Reworking a nanobody on the surface of MntR, round by round

The surface to cover is a helical face of the target, the transcriptional regulator MntR from Bacillota, together with the loop at the end of its chain. Greasy patches lie beside acidic ones here, so a binder meets both oily and charged neighbors. The binder is a nanobody, a single antibody domain that makes contact mostly through three loops, CDR1, CDR2 and CDR3. Structures and outcomes alike are computed, not measured: each effect reported rests on how a structure prediction model rates the interface.

Target, MntR: MTINESVENYLETILILSQKSPIVRSIDIATELNFKKSSVSVAMKNLREKEYITMTNEGYIHLTEAGQKIANMVYEKHTFLSGWLENLGVNDKTAAEDACRIEHVISNESFEAIKKYVNKNTRNINL
Starting nanobody: DVQLVESGGGLVQAGGSLGLSCAASGTLGLILSMGWYRQAPGKQREMVATSFGRDTAVYADSAKGRFTISRDNAKNTVYLQMNSLKPEDTAVYYCNYKQFESLTSLEDYWGQGTQVTVSS

This is the structural model for those sequences.
């Protein structure tokens, strides 16, 4: 697991959890990812040092502007790839799992090229 | 605990236009897709249009060039503009939201449906 893939996975998870609850803590992340709490604690320290998150005295985690940008970019890849694979006939669970695998390793250049191709071929022409 | 409210159905003459909307309320997670399906009597429910990602839309062949899906993310609302309607478009139209329960787990929500009837 690369540092970039780990960072993206944690930030995306924080984004998703923050939509469900106003409070996100390390235990919530550990439960969501099925990781050890000790591993998540180390990861949160690293994200805090990189200024991708802040943490309150109560241990409440918030994305910074920089963290939010990364989380949103990965989330866009996740929703596009999941939706596209489903459109190609892949079942929902497999599509989401494979999207999760692809979104962290695909370059932005390749992702944008795929998106452009798909949008061109599905474009609705109103006349 | 997500509720979908469709509106805009009705009776329209062939060649006419009709706009459908579907608003979501309740506890929303992160949305994978918003879409429209339809079911005519004696037929299976079929996809009409689906919006996913930031700005990607896909259409059934029967809808291409006539129907346009759009959404207002701030209002959690999806729209279907239907132009050049044909009697074959007569069906109950359902909105569908798919949202993530987790990164790899999805949940579907369906509206109750709105009747669209196109008279010849």
């Amino acid at each position: 697991m690369t540092i970039n893939e780990s960072v993206e996975n944690y930030l995306e998870t924080i984004l998703i959890l923050s939509q469900k609850s106003p409070i996100v803590r390390s235990i919530d992340i550990a439960t969501e990812l099925n990781f050890k709490k000790s591993s998540v604690s180390v990861a949160m320290k690293n994200l805090r040092e990189k200024e991708y998150i802040t943490m309150t005295n109560e241990g409440y985690i918030h994305l910074t502007e920089a963290g939010q940008k990364i989380a949103n970019m990965v989330y866009e890849k996740h929703t596009f790839l999941s939706g596209w694979l489903e459109n190609l006939g892949v079942n929902d669970k497999t599509a989401a799992e494979d999207a999760c695998r692809i979104e962290h390793v695909i370059s932005n250049e390749s992702f944008e090229a795929i998106k452009k191709y798909v949008n061109k071929n599905t474009r609705n022409i109103n006349l | 605990d997500v509720q979908l409210v469709e509106s805009g159905g009705g009776l329209v003459q062939a060649g006419g236009s009709l706009g459908l909307s579907c608003a979501a309320s309740g506890t929303l997670g992160l949305i994978l897709s918003m879409g429209w399906y339809r079911q005519a009597p004696g037929k299976q429910r079929e996809m009409v249009a689906t919006s996913f990602g930031r700005d990607t839309a896909v259409y059934a062949d029967s809808a291409k060039g006539r129907f346009t899906i759009s959404r207002d993310n701030a209002k959690n609302t999806v729209y279907l503009q239907m132009n050049s309607l044909k009697p074959e478009d007569t069906a109950v139209y359902y909105c569908n939201y798919k949202q993530f329960e987790s990164l790899t787990s999805l949940e579907d929500y369906w509206g109750q449906g709105t009747q669209v009837t196109v008279s010849s």

Residues are numbered sequentially along each chain, not by an antibody scheme. In the starting model, CDR1 lies against target Leu15, Ile16, Gln19 and Tyr75. CDR2 covers Phe80, Gly83 and Trp84 and reaches Asn124 in the end loop. CDR3 runs past Glu12, Tyr75 and His78 toward the acidic Glu86 and Asp92. This design is the first baseline; a change is carried forward only when it ranks better.

1. The first round combines L30I in CDR1 with F52M and V58A in CDR2. The binder's Leu30 nestles among target Leu15, Ile16, Gln19 and Tyr75; Phe52 covers Phe80, Gly83 and Trp84; Val58 touches Asn87 and Thr122. The trio ranks far worse, and the baseline stays. The model gives no trustworthy placement for the new side chains, so their contacts can't be read. All three trim or reshape greasy side chains, which may loosen the packing, but the loss can't be assigned to any one.

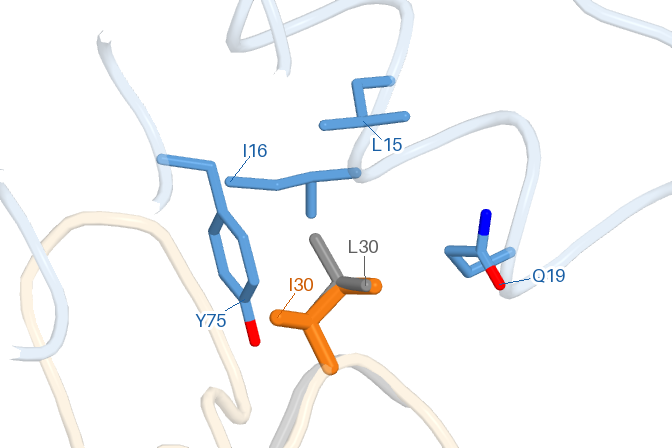
Close-up of L30I laid onto the earlier pose, with the old side chain gray, the new one orange and target Leu15, Ile16, Gln19 and Tyr75 blue. These views use one predicted model apiece and draw its polar contacts as dashes; the text counts only contacts that most of the models share.

2. Next come Y59R in CDR2 and F100L in CDR3. Tyr59 rests on target Asn124, while Phe100 sits against Tyr75, His78 and Thr79. The pair ranks level with the baseline, which stays. Arg59 finds no lasting partner. Leu100 keeps Tyr75 and His78 and adds Ile16, and the whole pose shifts, with Lys20 now paired to the binder's Glu101 while Phe52 loses Phe80 and Trp84. Leucine is still greasy, which probably helps it stand in here.

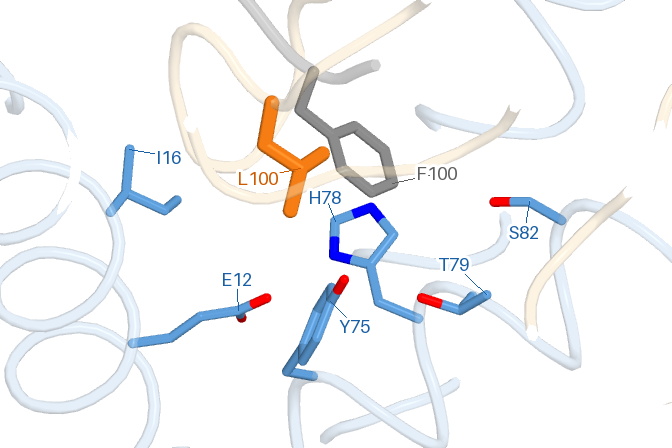
Close-up of F100L with target Glu12, Ile16, Tyr75, His78, Thr79 and Ser82.

3. Here G53P stands alone. Gly53, in CDR2, only brushes target Thr79 and Phe80. The change ranks far worse and is dropped. The model can't place the proline with any confidence. Proline is much stiffer than glycine, so the likeliest reason is that the loop can no longer take the shape it needs.

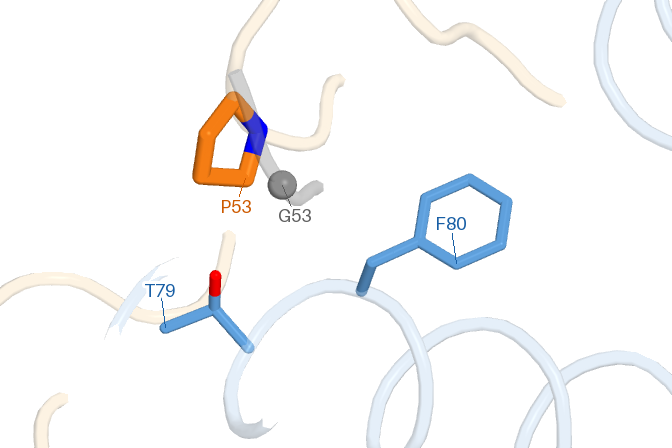
Close-up of G53P with target Thr79 and Phe80.

4. This round joins L28I in CDR1, Y59I in CDR2 and E101D in CDR3. Leu28 grazes target Gln19, Tyr59 rests on Asn124, and the backbone of Glu101 hydrogen-bonds to Lys20. The trio ranks level, so the baseline is unchanged. Ile28 and Ile59 hold no steady contact, while Asp101 keeps the bond to Lys20. That bond belongs to the backbone, which probably explains why a shorter acid does no visible harm.

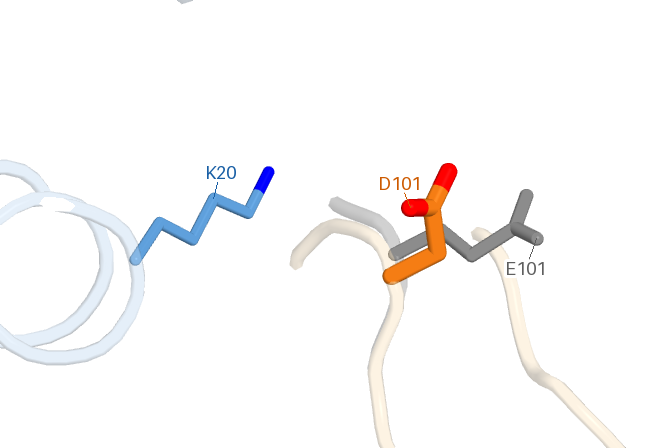
Close-up of E101D with target Lys20.

5. L32E replaces a CDR1 leucine that lies against target Thr79 and Ser82. It ranks far worse, and the baseline holds. No reliable placement emerges for Glu32. A likely cause is the charge itself: glutamate must give up water to sit where a greasy side chain was packed.

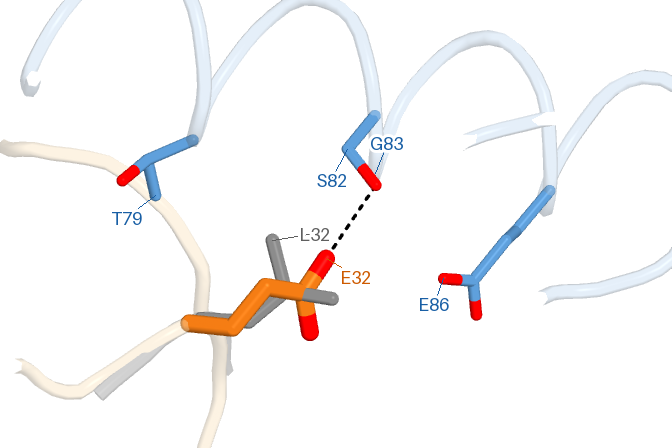
Close-up of L32E with target Thr79, Ser82, Gly83 and Glu86.

6. F52I in CDR2 is paired with F100P in CDR3. Phe52 covers target Phe80, Gly83 and Trp84; Phe100 sits against Tyr75, His78 and Thr79. Together they rank worse, and neither is kept. The model is unsure where either new residue goes. Two aromatic rings vanish at once, a plausible reason for the drop, though the round can't say which matters more.

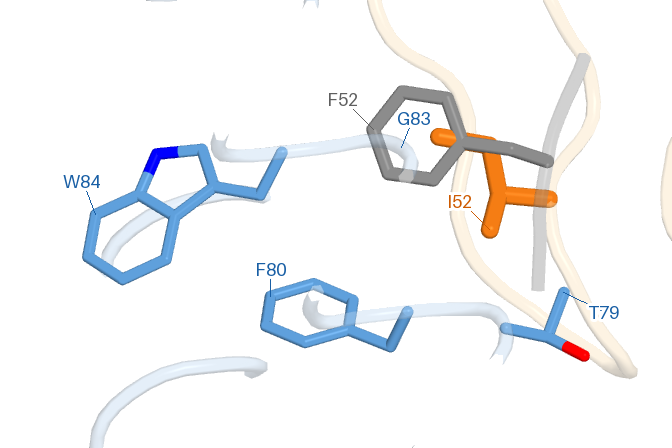
Close-up of F52I with target Thr79, Phe80, Gly83 and Trp84.

7. F52M is now tried by itself, on the same Phe52 that covers target Phe80, Gly83 and Trp84. It ranks worse, and phenylalanine stays. Met52 has no dependable position in the model. Methionine is greasy but has no ring, so it probably makes a poorer partner for the aromatic Phe80 and Trp84.

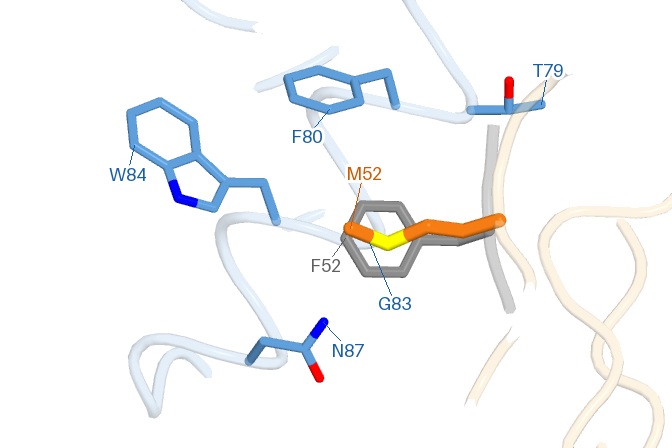
Close-up of F52M with target Thr79, Phe80, Gly83, Trp84 and Asn87.

8. R54K in CDR2 is joined by Q99E in CDR3. Arg54 just reaches target Glu76, and Gln99 has no steady contact. The pair ranks better and becomes the new baseline. Lys54 holds nothing firmly, and Glu99 comes only lightly near Lys20, its opposite in charge. The pose also shifts: Phe52 trades Phe80 and Trp84 for Ser82 and Glu86. These contacts don't clearly explain the gain, and the two changes aren't separated.

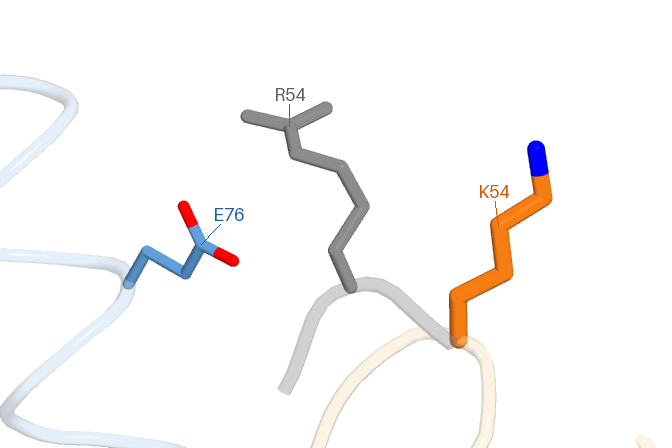
Close-up of R54K with target Glu76.

9. L106R alters the far end of CDR3, where Leu106 now does little more than graze target Ala96. It ranks level, so the baseline stays. Arg106 gains a hydrogen bond to Ser82 and a salt bridge with Glu86, and Phe52 returns to Phe80 and Trp84. New polar contacts bring no net gain here, perhaps because holding a long charged side chain in place has its own cost.

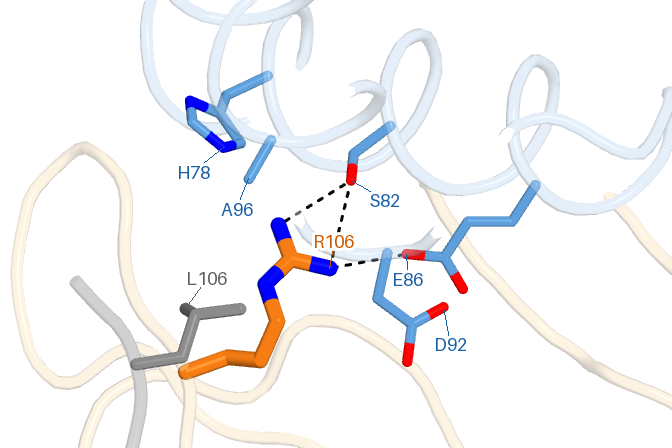
Close-up of L106R with target His78, Ser82, Glu86, Asp92 and Ala96.

10. V58L and Y59R in CDR2 come with S102R in CDR3. In the current baseline Val58 touches target Gly83, Glu86 and Asn87, Tyr59 lightly meets Asn87, and Ser102 lies against Glu32. The trio ranks worse and is set aside. Leu58 loses Gly83, Arg59 only skims Asn126, and Arg102 stays against Glu32. Backbone bonds from Ala57 to Asn87 and from Phe100 to Lys20 disappear, which may account for part of the drop; no single change can be blamed.

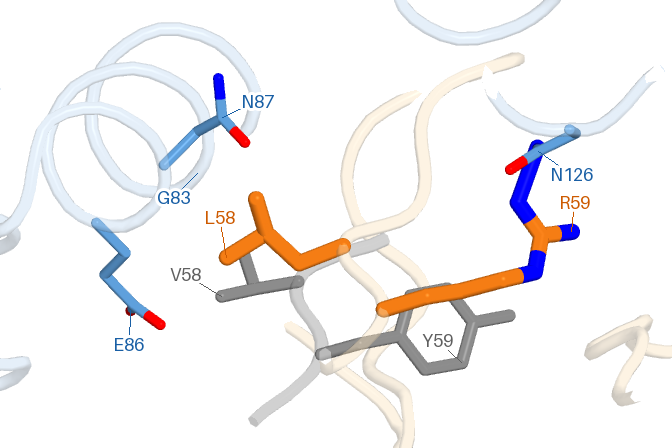
Close-up of V58L and Y59R with target Gly83, Glu86, Asn87 and Asn126.

11. L106R returns, now with its neighbors E107K and D108K. Leu106 grazes target Ala96; Glu107 and Asp108 have no steady contact, although Asp108 sat near the like-charged Asp92 in the starting model. The trio ranks far better and becomes the baseline. Arg106 bonds to His78 and lies against Ala96, Lys107 touches nothing steadily, and Lys108 forms a salt bridge with Asp92. Swapping acid for base beside an acidic residue is a likely contributor. L106R alone ranked level, so the gain depends on one or both lysines, or on the combination.

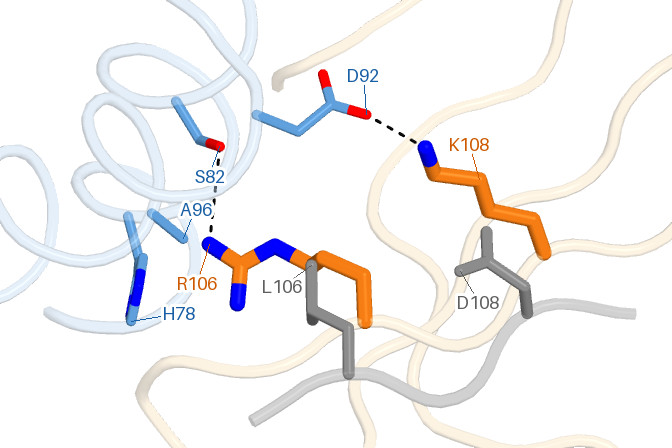
Close-up of L106R and D108K with target His78, Ser82, Asp92 and Ala96.

12. F100G strips a CDR3 side chain that reaches target Ile16, Tyr75, His78 and Thr79. It ranks far worse, and the phenylalanine remains. Gly100 does no more than skim Ile16 and Tyr75, and elsewhere Tyr59 and the backbone of Gly65 let go of Asn124. The plain reading is that removing a large ring leaves this greasy spot poorly filled.

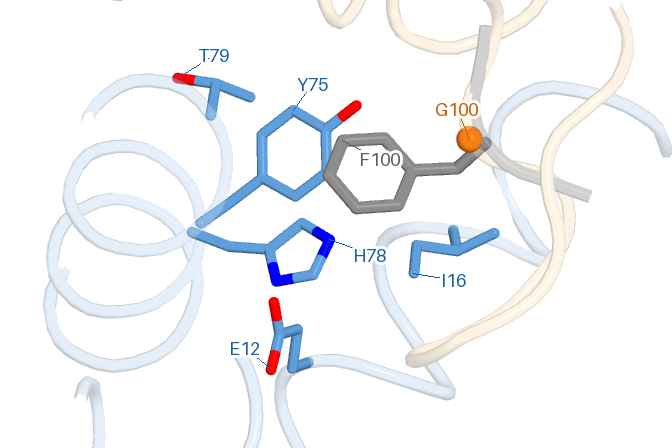
Close-up of F100G with target Glu12, Ile16, Tyr75, His78 and Thr79.

13. L32I revisits CDR1, where Leu32 lies against target Thr79 and Ser82. It ranks better and is carried forward. Ile32 keeps Thr79 but gives up Ser82, so the contact list alone doesn't explain the gain. Isoleucine is as greasy as leucine but branches nearer the backbone, and that shape may simply suit the site.

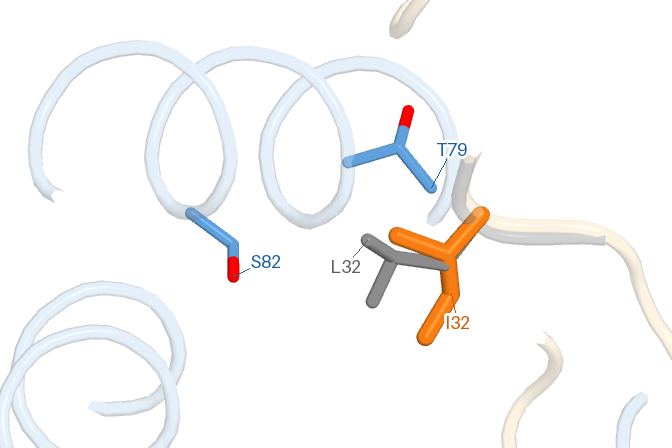
Close-up of L32I with target Thr79 and Ser82.

14. I31L in CDR1 is combined with G53R and V58P in CDR2. The backbone of Ile31 bonds to target Tyr75, Gly53 lightly meets Thr79 and Phe80, and Val58 touches Asn87 and Thr122. The trio ranks far worse, and the baseline holds. Leu31 keeps its bond, Arg53 reaches Glu76, Thr79 and Phe80, and Pro58 sits against Gly83, Glu86 and Asn87. Phe52, however, loses Phe80 and Trp84. A bulky arginine and a stiff proline in one loop probably disturb it, but their shares are unknown.

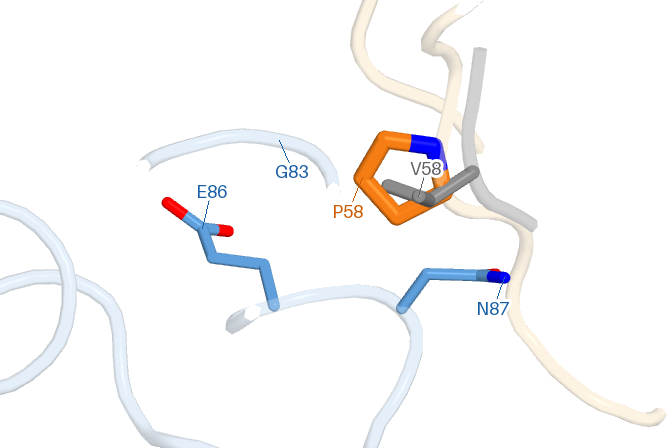
Close-up of V58P, the old binder laid onto the new pose, with target Gly83, Glu86 and Asn87.

15. F52M returns beside L103K and R106T in CDR3. Phe52 covers target Phe80, Gly83 and Trp84; Leu103 lies against Asn9 and Glu12, its backbone bonded to His78; Arg106 bonds to His78 and touches Ala96. The three rank far worse and are dropped. Met52 loses Phe80, and Thr106 only skims Ala96. Lys103 gains salt bridges with Glu12 and Glu103, yet these don't rescue the design. Lost greasy contact may outweigh the added charge pairs, though the changes can't be told apart.

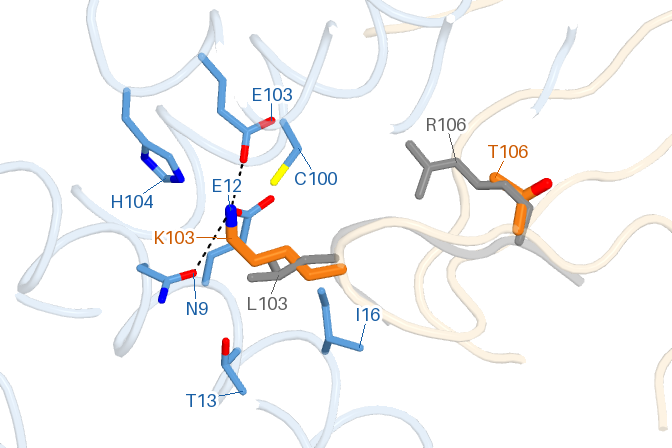
Close-up of L103K and R106T with target Asn9, Glu12, Thr13, Ile16, Cys100, Glu103 and His104.

16. G53R and T56Y in CDR2 join F100L in CDR3. Gly53 brushes target Thr79 and Phe80; Thr56 touches Phe80 and hydrogen-bonds to Asn119; Phe100 meets Ile16, Tyr75, His78 and Thr79. The trio ranks far worse, leaving the baseline as it was. Arg53 ends up near Lys115, a like charge. Tyr56 covers Phe80, Gly83, Val118 and Thr122 but drops the Asn119 bond, and Leu100 loses Thr79. Crowding in CDR2 is a plausible cause, since Phe52 also leaves Phe80 and Trp84.

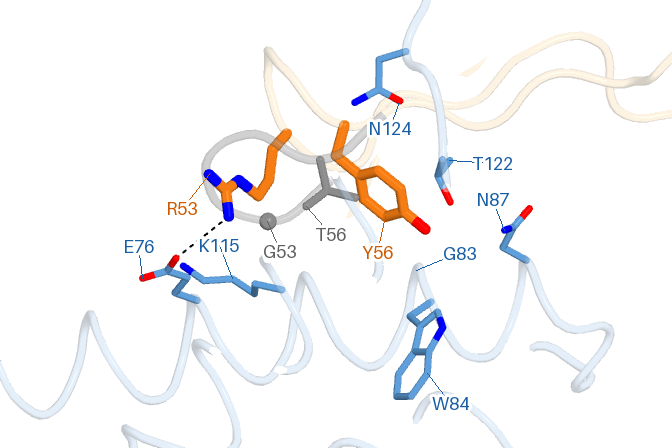
Close-up of T56Y and G53R with target Glu76, Gly83, Trp84, Asn87, Lys115, Thr122 and Asn124.

17. L30Q in CDR1 is paired with F100Q in CDR3. Leu30 sits among target Leu15, Ile16, Gln19 and Tyr75, and Phe100 fills the space by Ile16, Tyr75, His78 and Thr79. The pair ranks far worse and is not kept. Gln30 retains only Gln19 and Tyr75; Gln100 bonds to Glu12 but otherwise keeps just Ile16. Polar side chains probably pay too much to enter greasy surroundings, though the two effects stay entangled.

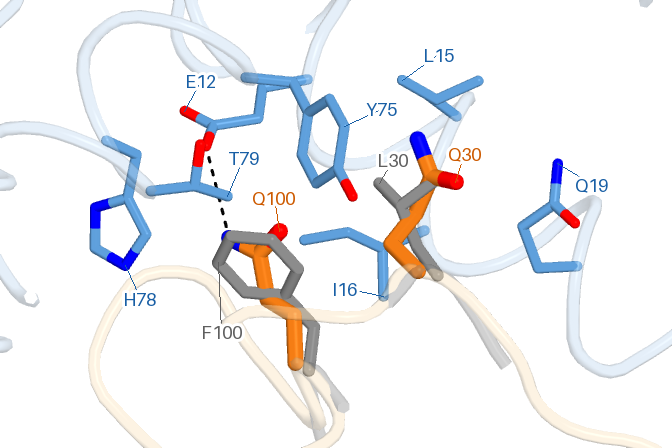
Close-up of F100Q and L30Q with target Glu12, Leu15, Ile16, Gln19, Tyr75, His78 and Thr79.

18. G29E gives CDR1 a charged side chain where Gly29 only brushes target Gln19. It ranks far worse, and the glycine stays. Glu29 does settle against Gln19, but the backbones of Gly65 and Phe67 lose Asn124, and Leu103 loses Asn9. Added bulk and charge may disturb the loop, though the contacts don't fully explain so large a drop.

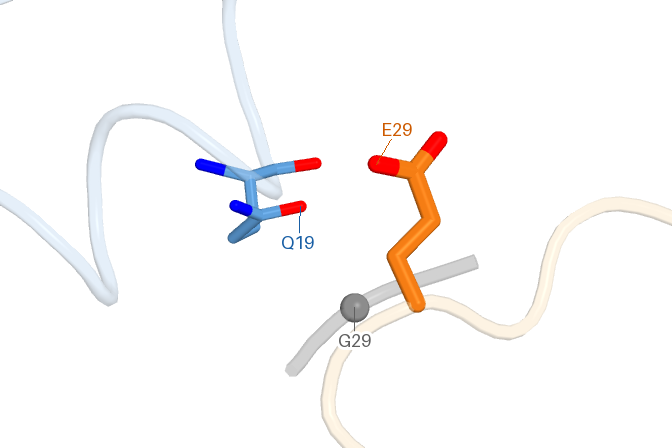
Close-up of G29E with target Gln19.

The best design overall is the baseline from round 13, carrying R54K, Q99E, L106R, E107K, D108K and L32I. It ranks far better than the start, and its modelled interface is confident.

Final nanobody: DVQLVESGGGLVQAGGSLGLSCAASGTLGLIISMGWYRQAPGKQREMVATSFGKDTAVYADSAKGRFTISRDNAKNTVYLQMNSLKPEDTAVYYCNYKEFESLTSRKKYWGQGTQVTVSS

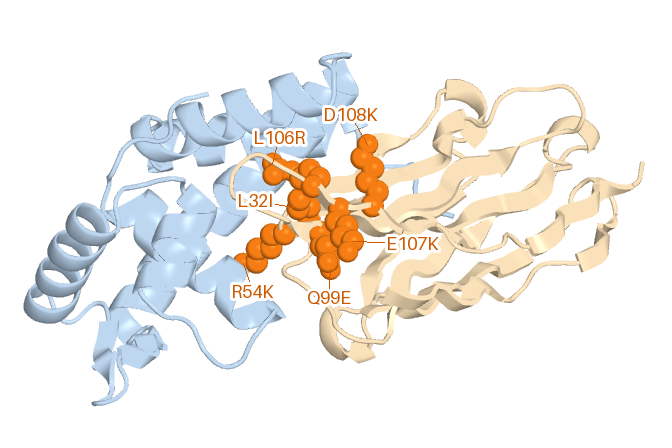
The whole final complex, with the target pale blue, the binder pale orange and the side chains that differ from the start shown as orange spheres.

What this target wants, as far as the predictions favor anything, is a greasy core with well-placed charge at its edge. Binder position 100 favors a large greasy side chain: phenylalanine serves best, glycine alone is very costly, and leucine ranks level in one pairing but sits in a losing trio. Position 52 favors phenylalanine against Phe80 and Trp84; methionine alone ranks worse. Position 32 favors isoleucine over leucine and rejects glutamate. Leucine is the safer choice at 30 and 103, though their replacements were only tried in company.

At the CDR3 end, basic residues at 106 to 108 are favored together, with Lys108 facing the acidic Asp92; Arg106 alone isn't enough. Keep Gly29 and Gly53: glutamate at the first and proline at the second each rank far worse alone, while arginine at 53 appears only in losing groups. Valine at 58 is also worth keeping, with less certainty. Position 59 looks more forgiving, since arginine and isoleucine each appear in a group that ranks level. Above all, avoid placing polar or charged side chains in the greasy core just to gain a new bond.